The target is isoform beta of aspartokinase 1 from the Terrabacteria group, possibly a single domain of it, with the sequence: MTSHHSSKVGSDVFERLITGIAHVKDVTQFKVPAKIGQYNVQTEVFKAMANAGISVDFFNITPSEIVYTVAGNKTETAQRILMDMGYDPMVTRNCAKVSAVGAGIMGVPGVTSKIVSALSEKEIPILQSADSHTTIWVLVHEADMVPAVNALHEVFELSK

The starting design is a 72-residue minibinder with the sequence: MSREEKIKLAIFLAKFMLENYGGQELLLTVEFEDGTILKLWFEGDEVVFIFDDDPDEEILVDEEGNVYIRRR

Folding the sequences together gives this model.
């Protein structure tokens, strides 16, 4: 069993796990109210975006709503499709996705809390978040994108 | 929802991802009323899913709809 995570907690291991901060601007968040217990309805939204050729980013399905993002240039098309299906989505334009990229970061304690703390100290609201095996990302208002990128560079000690 | 019902939903969602979003980077997250969190993502041509209360048990769905279990 070989893993560079065999080092002690509290070393600079967390900072070496994150290798870069990525960002994508001009992202629109959709919040679609869902009726409790109707997961098949949520998949119809997913299918409608796919059929229209609209790429979606991280889908969050909760008991009360579906939350997902699309590129800004797809906003009006996506909104029209949802309204034609009988939904009344909450649409938040001019967002940005900011991502902390690393290796093997899923389930590593402290990385997500470090990101949340850094953004909270700068008073940057987090609109949505998700994590994968290699990436933790947050959605912020586009106006907050540069401060968010800078805050994460500072907290993970990544020089520009 | 029982664990069995959650797994059936997860397999349905995995097949849906394969049919509609193959080749894309997509993370799908489902939060259930009991607080359990299901996550699904692509590994190559397969979808992997986990439940947050047993994250070492990975369930994989391939393009033919076969279901495999592996433990990390």
């Amino acid at each position: 069993m070989t893993s560079h995570h065999s080092s002690k907690v509290g070393s600079d291991v967390f900072e070496r796990l994150i290798t870069g901060i990525a960002h994508v601007k001009d992202v629109t968040q959709f919040k679609v109210p869902a009726k409790i217990g109707q997961y098949n309805v949520q998949t119809e939204v997913f299918k409608a975006m796919a059929n229209a050729g609209i790429s979606v980013d991280f889908f969050n399905i909760t008991p009360s709503e579906i939350v997902y993002t699309v590129a800004g240039n797809k906003t009006e098309t996506a909104q029209r499709i949802l309204m034609d299906m009988g939904y009344d989505p909450m649409v938040t334009r001019n967002c940005a996705k900011v991502s902390a990229v690393g290796a093997g970061i899923m389930g590593v304690p402290g990385v997500t809390s470090k990101i949340v703390s850094a953004l909270s100290e700068k008073e940057i609201p987090i609109l949505q978040s998700a994590d994968s095996h290699t990436t933790i990302w947050v959605l912020v208002h586009e106006a907050d994108m540069v401060p968010a990128v800078n805050a994460l560079h500072e907290v993970f000690e990544l020089s520009k | 929802m029982s664990r069995e019902e959650k797994i059936k939903l997860a397999i349905f969602l995995a097949k849906f991802m394969l049919e509609n979003y193959g080749g894309q980077e997509l993370l799908l997250t489902v939060e259930f009323e009991d607080g359990t969190i299901l996550k699904l993502w692509f590994e190559g041509d397969e979808v992997v899913f986990i439940f947050d209360d047993d994250p070492d048990e990975e369930i994989l769905v391939d393009e033919e709809g076969n279901v495999y279990i592996r433990r990390r």

The site combines an exposed strand edge with the face of a neighbouring helix. The binder's first strand, from Leu27 to Glu31, pairs through backbone hydrogen bonds with the target's Phe59 and Ile61. The binder's first helix lies along the target helix that carries Thr43, Phe46, Lys47 and Ala50. Between these elements, the target's Phe46 is surrounded by the binder's Phe16, Met17, Tyr21, Leu26 and Leu28, while target loops around Tyr39 and Asp131 flank the site. All structures and effects on binding described here come from computation, and none has been measured.

The first design carries Gln24→Asn + Thr29→Val + Val30→Glu, and what it produces is far weaker predicted binding than the start. Originally, the binder's Thr29 pairs with the target strand and Val30 rests against the target's Ile61, while Gln24 only grazes the target's Ser55. The variant cannot be placed reliably on the target. A carboxylate beside the nonpolar Ile61 is a plausible cause, although the edits are not tested separately.

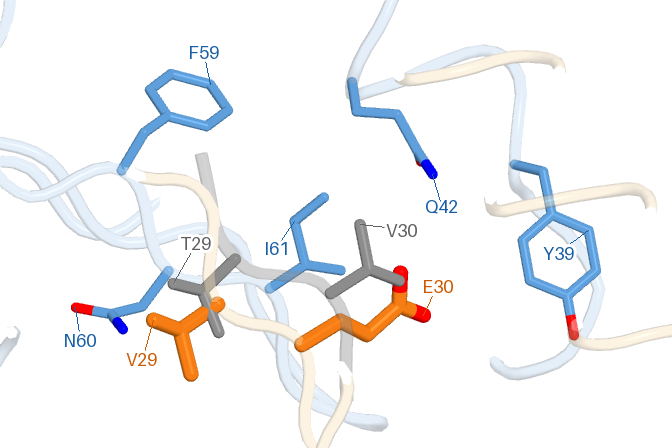
Thr29→Val + Val30→Glu near the target's Phe59, Asn60 and Ile61, with old side chains in gray, new ones in orange and target residues in blue. The close-ups each come from a single predicted structure, whose polar contacts are dashed; only those that persist from model to model count as bonds in the text.

Gln24→Tyr probably makes no difference to predicted binding. The ring lies against the target's Ser55 more fully than the glutamine does, and the binder's Leu9 picks up the target's Asn40. Added contact at this loop position evidently need not bring a benefit, and the edit is not kept.

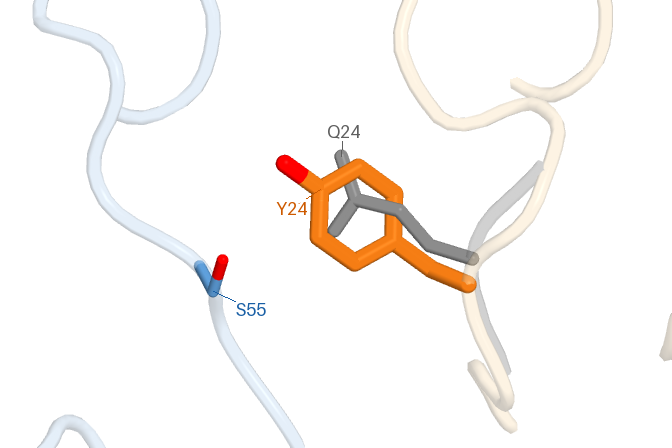
Gln24→Tyr beside the target's Ser55.

For Leu9→Val + Leu27→Val + Glu31→Arg, the prediction amounts to a large setback. The two leucines originally touch the target's Tyr39 and Asp131, respectively, and binder positions 27 and 31 both belong to the paired strand. The edits shorten two nonpolar side chains and reverse a charge, but no dependable bound structure emerges to show which change matters.

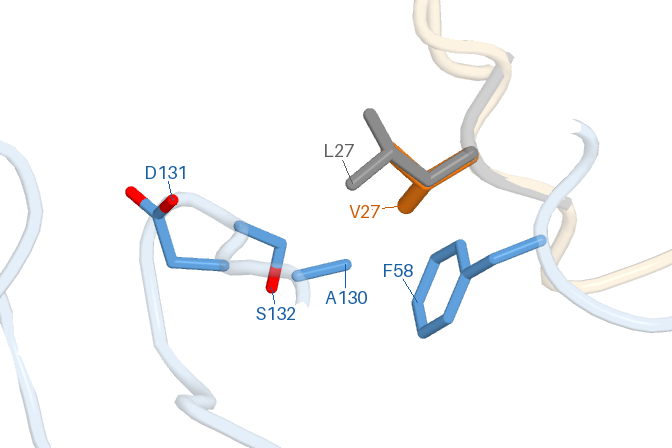
Leu27→Val near the target's Phe58, Ala130, Asp131 and Ser132, with the variant laid onto the earlier design's pose.

It seems that Tyr21→Ile + Val30→Met + Glu33→Ile, placed in the starting design, is unfavorable to predicted binding. The binder's Tyr21 normally contacts the target's Phe46, Ala50 and Val56 and hydrogen bonds to the target backbone. Isoleucine has neither its reach nor its hydroxyl, which may account for part of the loss. The other edits alter residues that face the target's Ile61, Ile36 and Pro63, however, and the variant's position on the target is uncertain.

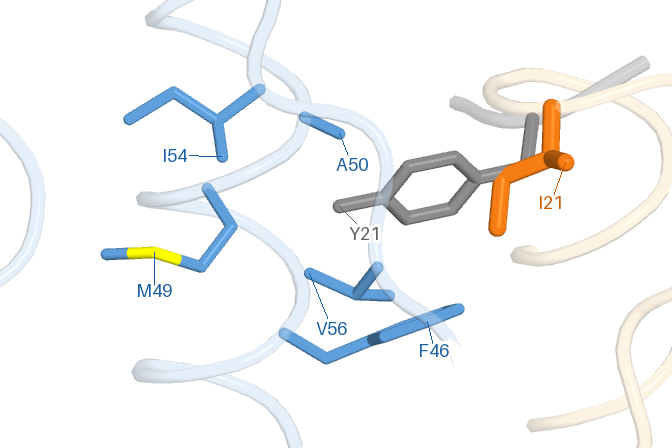
Tyr21→Ile among the target's Phe46, Met49, Ala50, Ile54 and Val56.

Applied to this binder, Leu9→Phe + Phe12→Gly + Tyr21→His is predicted to be detrimental. The new Phe9 still meets the target's Tyr39, but Gly12 gives up the contact with the target's Thr43, and His21 sustains none of the tyrosine's interactions. Glycine also tends to destabilize helices, so either lost contact or a less stable helix could contribute.

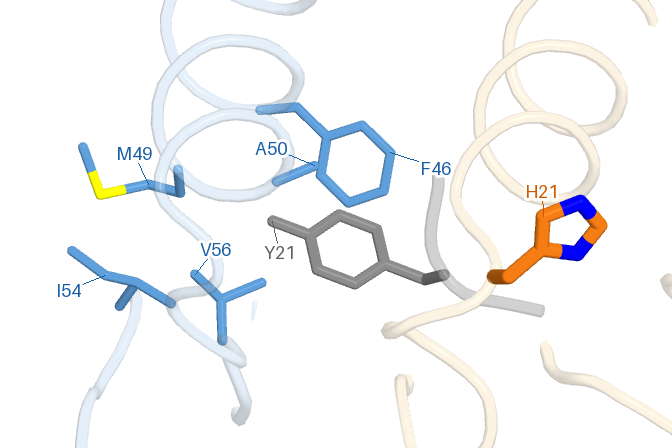
Tyr21→His with the target's Phe46, Ala50, Ile54 and Val56.

The modelled binding of the Met1→Trp variant parallels that of the starting design. The binder's first residue shifts from the target's Tyr39 to its Ile36 and Gly37. Exchanging one peripheral contact for another at a probably mobile chain end appears to gain nothing, and methionine stays.

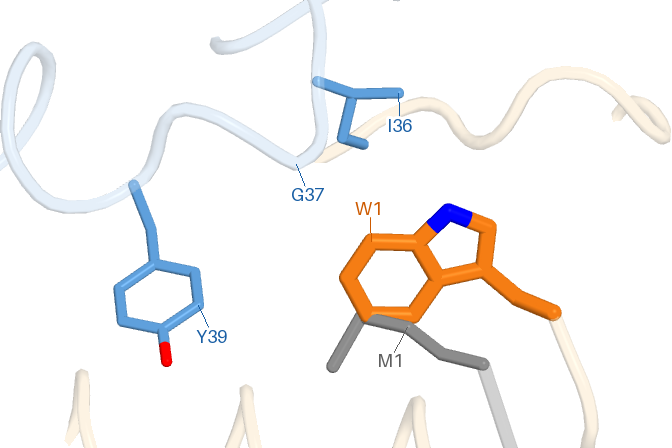
Met1→Trp near the target's Ile36, Gly37 and Tyr39.

What Met17→Val + Leu28→Lys + Thr29→Tyr produces is much weaker predicted binding. The binder's Met17 and Leu28 both help to cover the target's Phe46, and Leu28 also reaches the target's Phe59 and Ile61. Lysine would bring a charge into this nonpolar cluster, where shedding its water is costly. That explanation remains an inference, since the edits come together and the variant finds no well-defined placement.

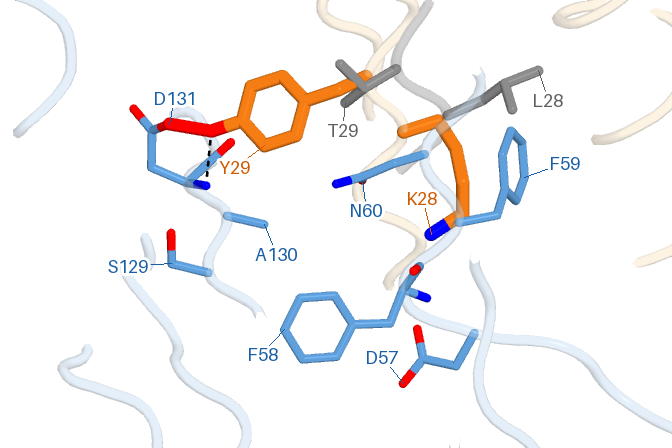
Leu28→Lys + Thr29→Tyr along the target strand from Asp57 to Asn60.

The computed result for Phe12→Glu is an improvement. Phenylalanine at this position in the binder's helix leans on the target's Thr43, whereas glutamate has no lasting partner, and the binder's Leu9 also loses its contact with the target's Tyr39. These changes do not explain the gain. Glutamate may simply suit a partly exposed helical position better. The edit is carried forward, and this becomes the best design so far.

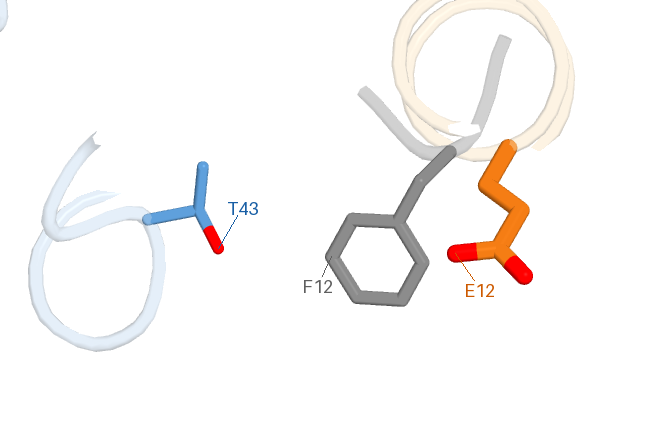
Phe12→Glu beside the target's Thr43.

Placed in that design, Leu13→Asn + Lys39→Thr + Glu43→His seems strongly unfavorable to predicted binding. Before the edits, the binder's Leu13 sits against the target's Thr43 and Phe46, its Lys39 forms a salt bridge with the target's Asp131, and its Glu43 brushes the target's His133. None of the replacements holds a contact, and the binder's Trp41 also parts from the target's Met106. The loss may therefore arise on both sides of the paired strand.

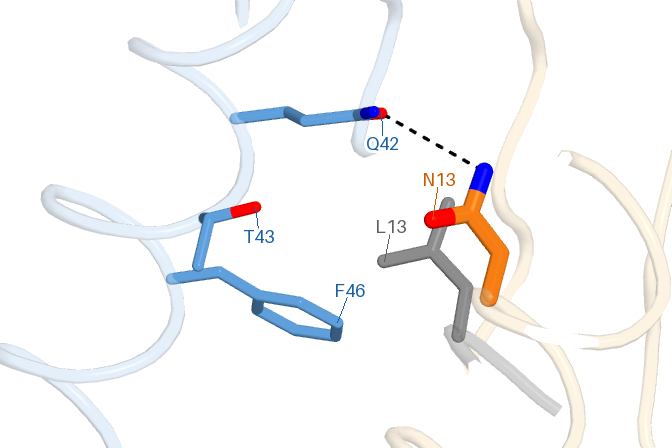
Leu13→Asn near the target's Gln42, Thr43 and Phe46.

Leu13→Arg + Leu27→Phe + Trp41→Tyr is predicted to be highly detrimental to binding. Arg13 trades the leucine's nonpolar contacts for hydrogen bonds to the target's Tyr39 backbone, Gln42 and Thr43. Leu27 in the best design so far pairs with both Asp57 and Phe59 of the target, but Phe27 keeps only the latter bond. Tyr41 stays on the target's Met106 while exchanging His133 for Ser132. No single edit can be blamed, but the new hydrogen bonds do not rescue the design, perhaps because they largely replace bonds to water.

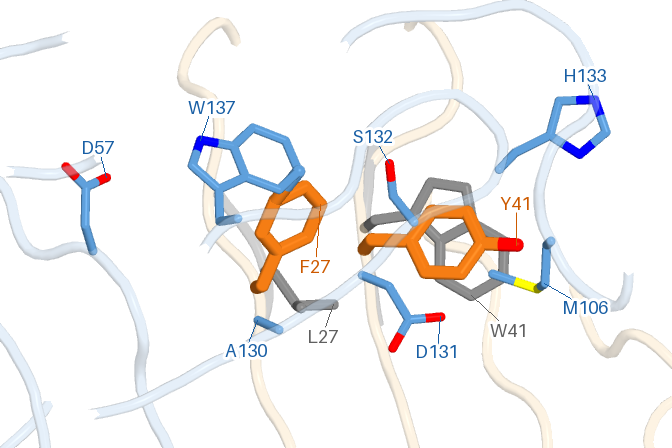
Leu27→Phe + Trp41→Tyr with the target's Asp57, Met106, Ser132, His133 and Trp137.

In predicted binding, the Glu31→Tyr variant underperforms the best design so far. The backbone bond to the target's Ile61 and the contact with its Thr62 persist. Tyrosine leaves the target's Pro63, touches its Asn60 and adds a hydrogen bond with its Tyr39. The contacts offer no clear reason for the decline, although a bulky ring may fit this end of the strand less well.

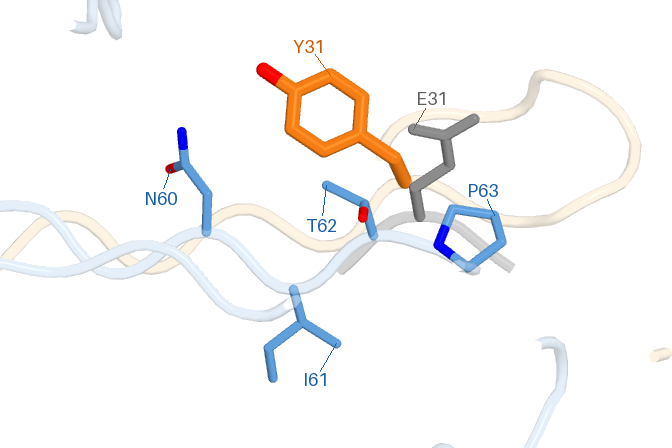
Glu31→Tyr alongside the target's Asn60, Ile61, Thr62 and Pro63.

On its own, Leu9→Phe produces weaker predicted binding. The leucine only skims the target's Thr43, while phenylalanine engages both Thr43 and Tyr39. Elsewhere, however, the binder's Leu13 loses the target's Phe46, its Leu27 loses the backbone bond to Asp57, and its Trp41 loses His133. The larger ring may gain local contact by levering the binder away from the rest of the site.

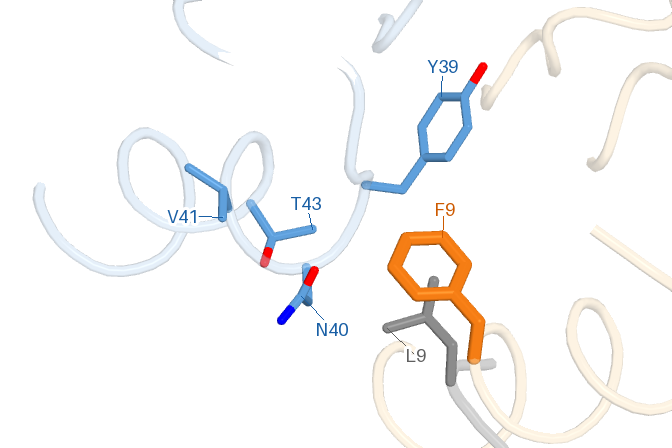
Leu9→Phe near the target's Tyr39, Asn40, Val41 and Thr43.

For Leu9→Pro + Leu13→Arg + Glu43→Trp, the computed outcome is a severe setback. No trustworthy complex is obtained, so the causes can only be inferred. Proline lacks the amide hydrogen that a helix uses and may distort the binder's first helix, while arginine again replaces the leucine facing the target's Thr43 and Phe46. The contribution of the tryptophan is unknown.

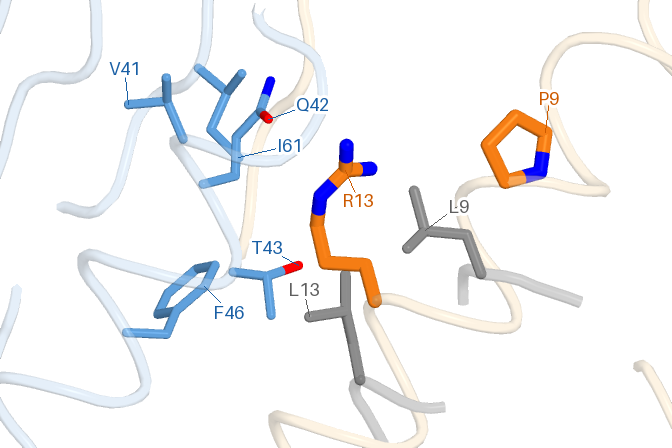
Leu9→Pro + Leu13→Arg with the target's Val41, Thr43, Phe46 and Ile61.

It seems that Ile50→Ser is unfavorable to modelled binding. Ile50, on the binder's third strand, lies against the target's Met106, a contact that the small, polar serine does not maintain. The binder's Leu13 also loses the target's Phe46, although its Glu33 gains Ile36. Nonpolar cover for Met106 thus appears useful, and isoleucine may additionally support the binder's sheet.

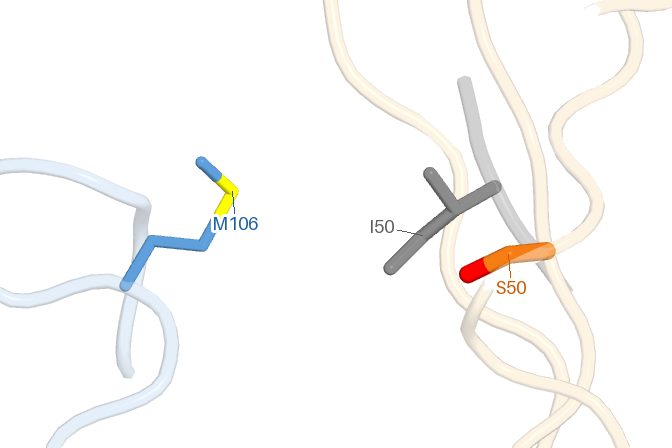
Ile50→Ser beside the target's Met106.

Applied alone, Leu13→Ala is predicted to be detrimental to binding. The methyl group no longer reaches the target's Thr43 and Phe46, and the binder's Leu26 and Leu27 both lose their hold on the target's Asp57. A new contact between the binder's Tyr21 and the target's Val56 does not compensate. This isolated edit suggests that position 13 needs nonpolar bulk, consistent with the designs that include asparagine or arginine there.

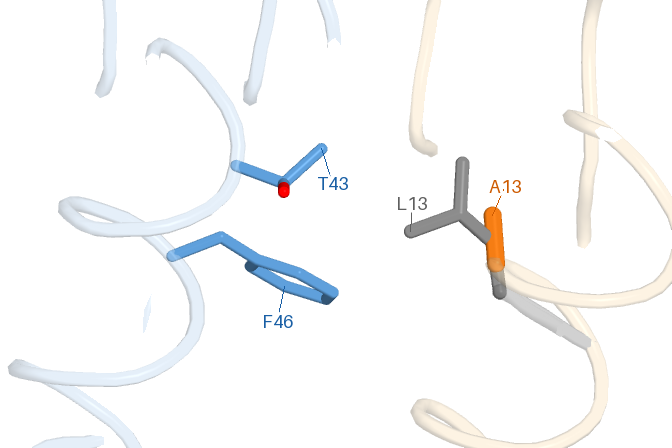
Leu13→Ala facing the target's Thr43 and Phe46.

The Gln24→Gly + Leu26→Glu + Leu28→Tyr variant falls far below the best design so far in predicted binding. Both leucines border the target's Phe46, with Leu26 also meeting the target's Val56 and Asp57, and Leu28 its Phe59. Glutamate would put a negative charge beside Asp57 and a nonpolar surface, and tyrosine could crowd the cluster. Either might explain why the binder no longer settles into a credible position.

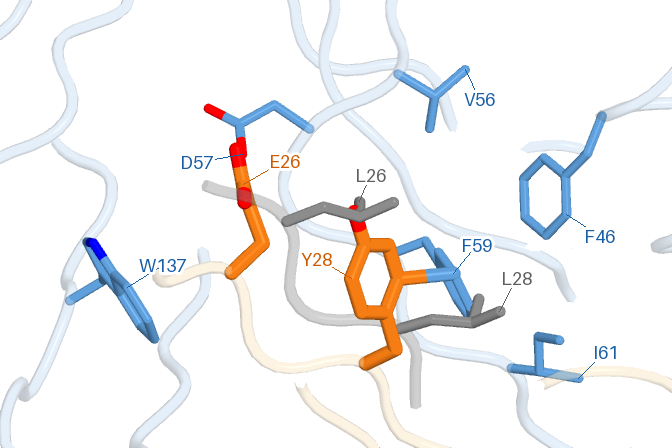
Leu26→Glu + Leu28→Tyr among the target's Phe46, Val56, Asp57 and Phe59.

What Glu43→Lys produces is weaker predicted binding. The glutamate, on the binder's second strand, makes only marginal contact with the target's His133, and lysine has no steady partner. The larger changes are distant: the binder's Leu13 loses the target's Thr43 and Phe46, and its Phe16 loses Ala50, while contacts appear with the target's Tyr39 and Ile36. The charge reversal may alter how the binder sits, but the local contacts do not explain the result.

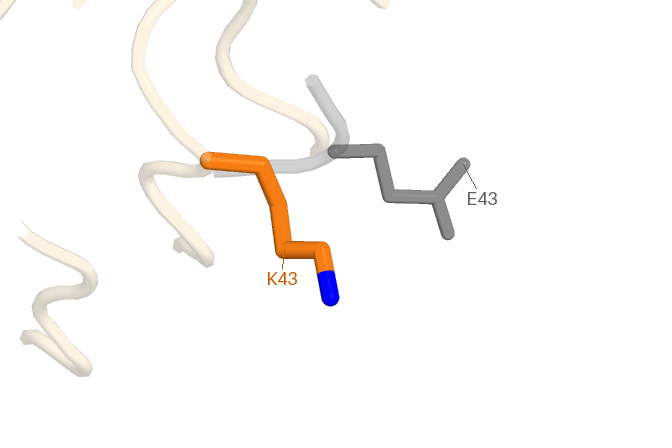
Glu43→Lys with the old binder laid onto the new pose and no target residue close enough to be drawn.

For Leu27→Ile + Glu33→Tyr + Trp41→Phe, the prediction is a large improvement. Ile27 preserves the backbone bonds to the target's Asp57 and Phe59 and the contacts with its Ala130, Asp131 and Trp137, and adds Ser132. Phe41 likewise reaches the target's Ser132 while retaining Met106 and His133. At the other end of the paired strand, where Glu33 touches only the target's Pro63, Tyr33 also lies against Tyr39 and Asn40 and hydrogen bonds to the backbone of Gln38.

Unedited binder residues gain as well: Tyr21 meets the target's Val56, Leu28 meets its Ile61, and Lys39 bonds to its Asp131 backbone. Beta-branched isoleucine suits a strand, and the two rings may fit the flanking loops more closely, but the credit cannot be divided. All three edits are carried forward.

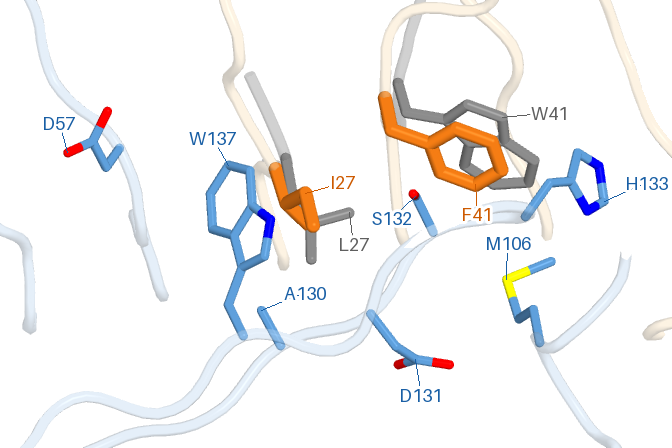
Leu27→Ile + Trp41→Phe with the target's Asp57, Met106, Ala130 to His133, and Trp137.

Placed in this new best design, Ile27→Pro appears strongly unfavorable to predicted binding. The backbone bond to the target's Phe59 survives, but the one to Asp57 disappears, as expected for a residue without an amide hydrogen. Contacts with the target's Asp131 and Ser132 go too. The binder's Leu9 and Leu13 also lose the target's Val41, Thr43 and Phe46, although its Tyr33 gains Ile36. Unpairing one end of the strand seems to loosen the wider interface, and the edit is discarded.

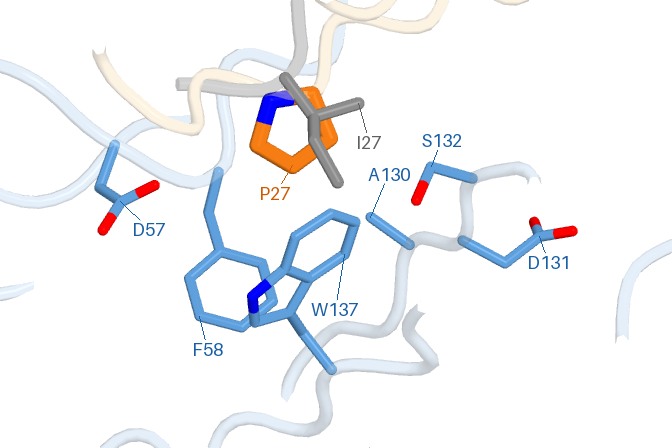
Ile27→Pro near the target's Asp57, Phe58, Ala130 to Ser132, and Trp137.

The best design overall carries Phe12→Glu + Leu27→Ile + Glu33→Tyr + Trp41→Phe and is predicted to bind far better than the start, with a confidently modelled interface. Its sequence is: MSREEKIKLAIELAKFMLENYGGQELILTVEFYDGTILKLFFEGDEVVFIFDDDPDEEILVDEEGNVYIRRR

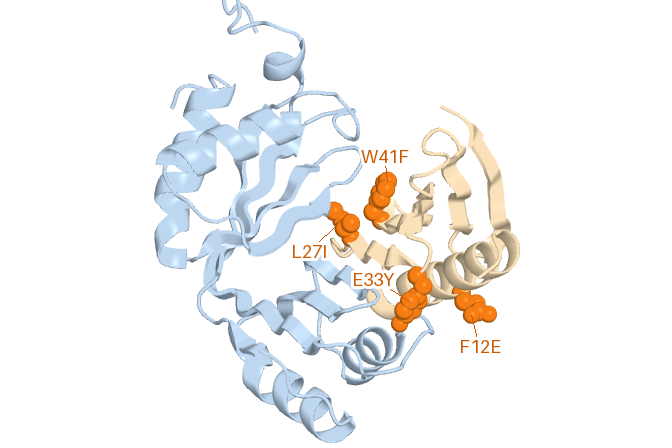
The whole final complex, with the target in pale blue, the binder in pale orange and the side chains that differ from the start as orange spheres.

Taken together, the predictions favor a binder whose positions 27, 29 and 31 pair with the backbone of the target's Asp57, Phe59 and Ile61, and whose largely nonpolar side chains enclose the target's Phe46. That enclosure comprises the binder's Leu13, Phe16, Met17, Tyr21, Leu26 and Leu28, with Tyr21 also bonding to the target backbone and Val30 covering the nearby Ile61. The evidence is most direct for Leu13, since the others are edited only in combination or not at all. On one flank, the favored binder sets Ile27, Phe41 and Ile50 against the surface formed by the target's Met106 and Ala130 to His133, with Lys39 opposite the target's Asp131. On the other, it presents Tyr33 to the target's Gln38 to Asn40 and Pro63. Glutamate is preferred over the alternatives tried at binder positions 12, 31 and 43, for reasons that the contacts leave unclear.

The predictions disfavor proline at binder position 27, small or polar residues at 13 and 50, and phenylalanine at 9. Combined edits also argue against charges at 26, 28 and 30. A larger side chain or an extra hydrogen bond is not enough on its own: the additions that the predictions favor leave both the strand pairing and the cover over the target's Phe46 intact.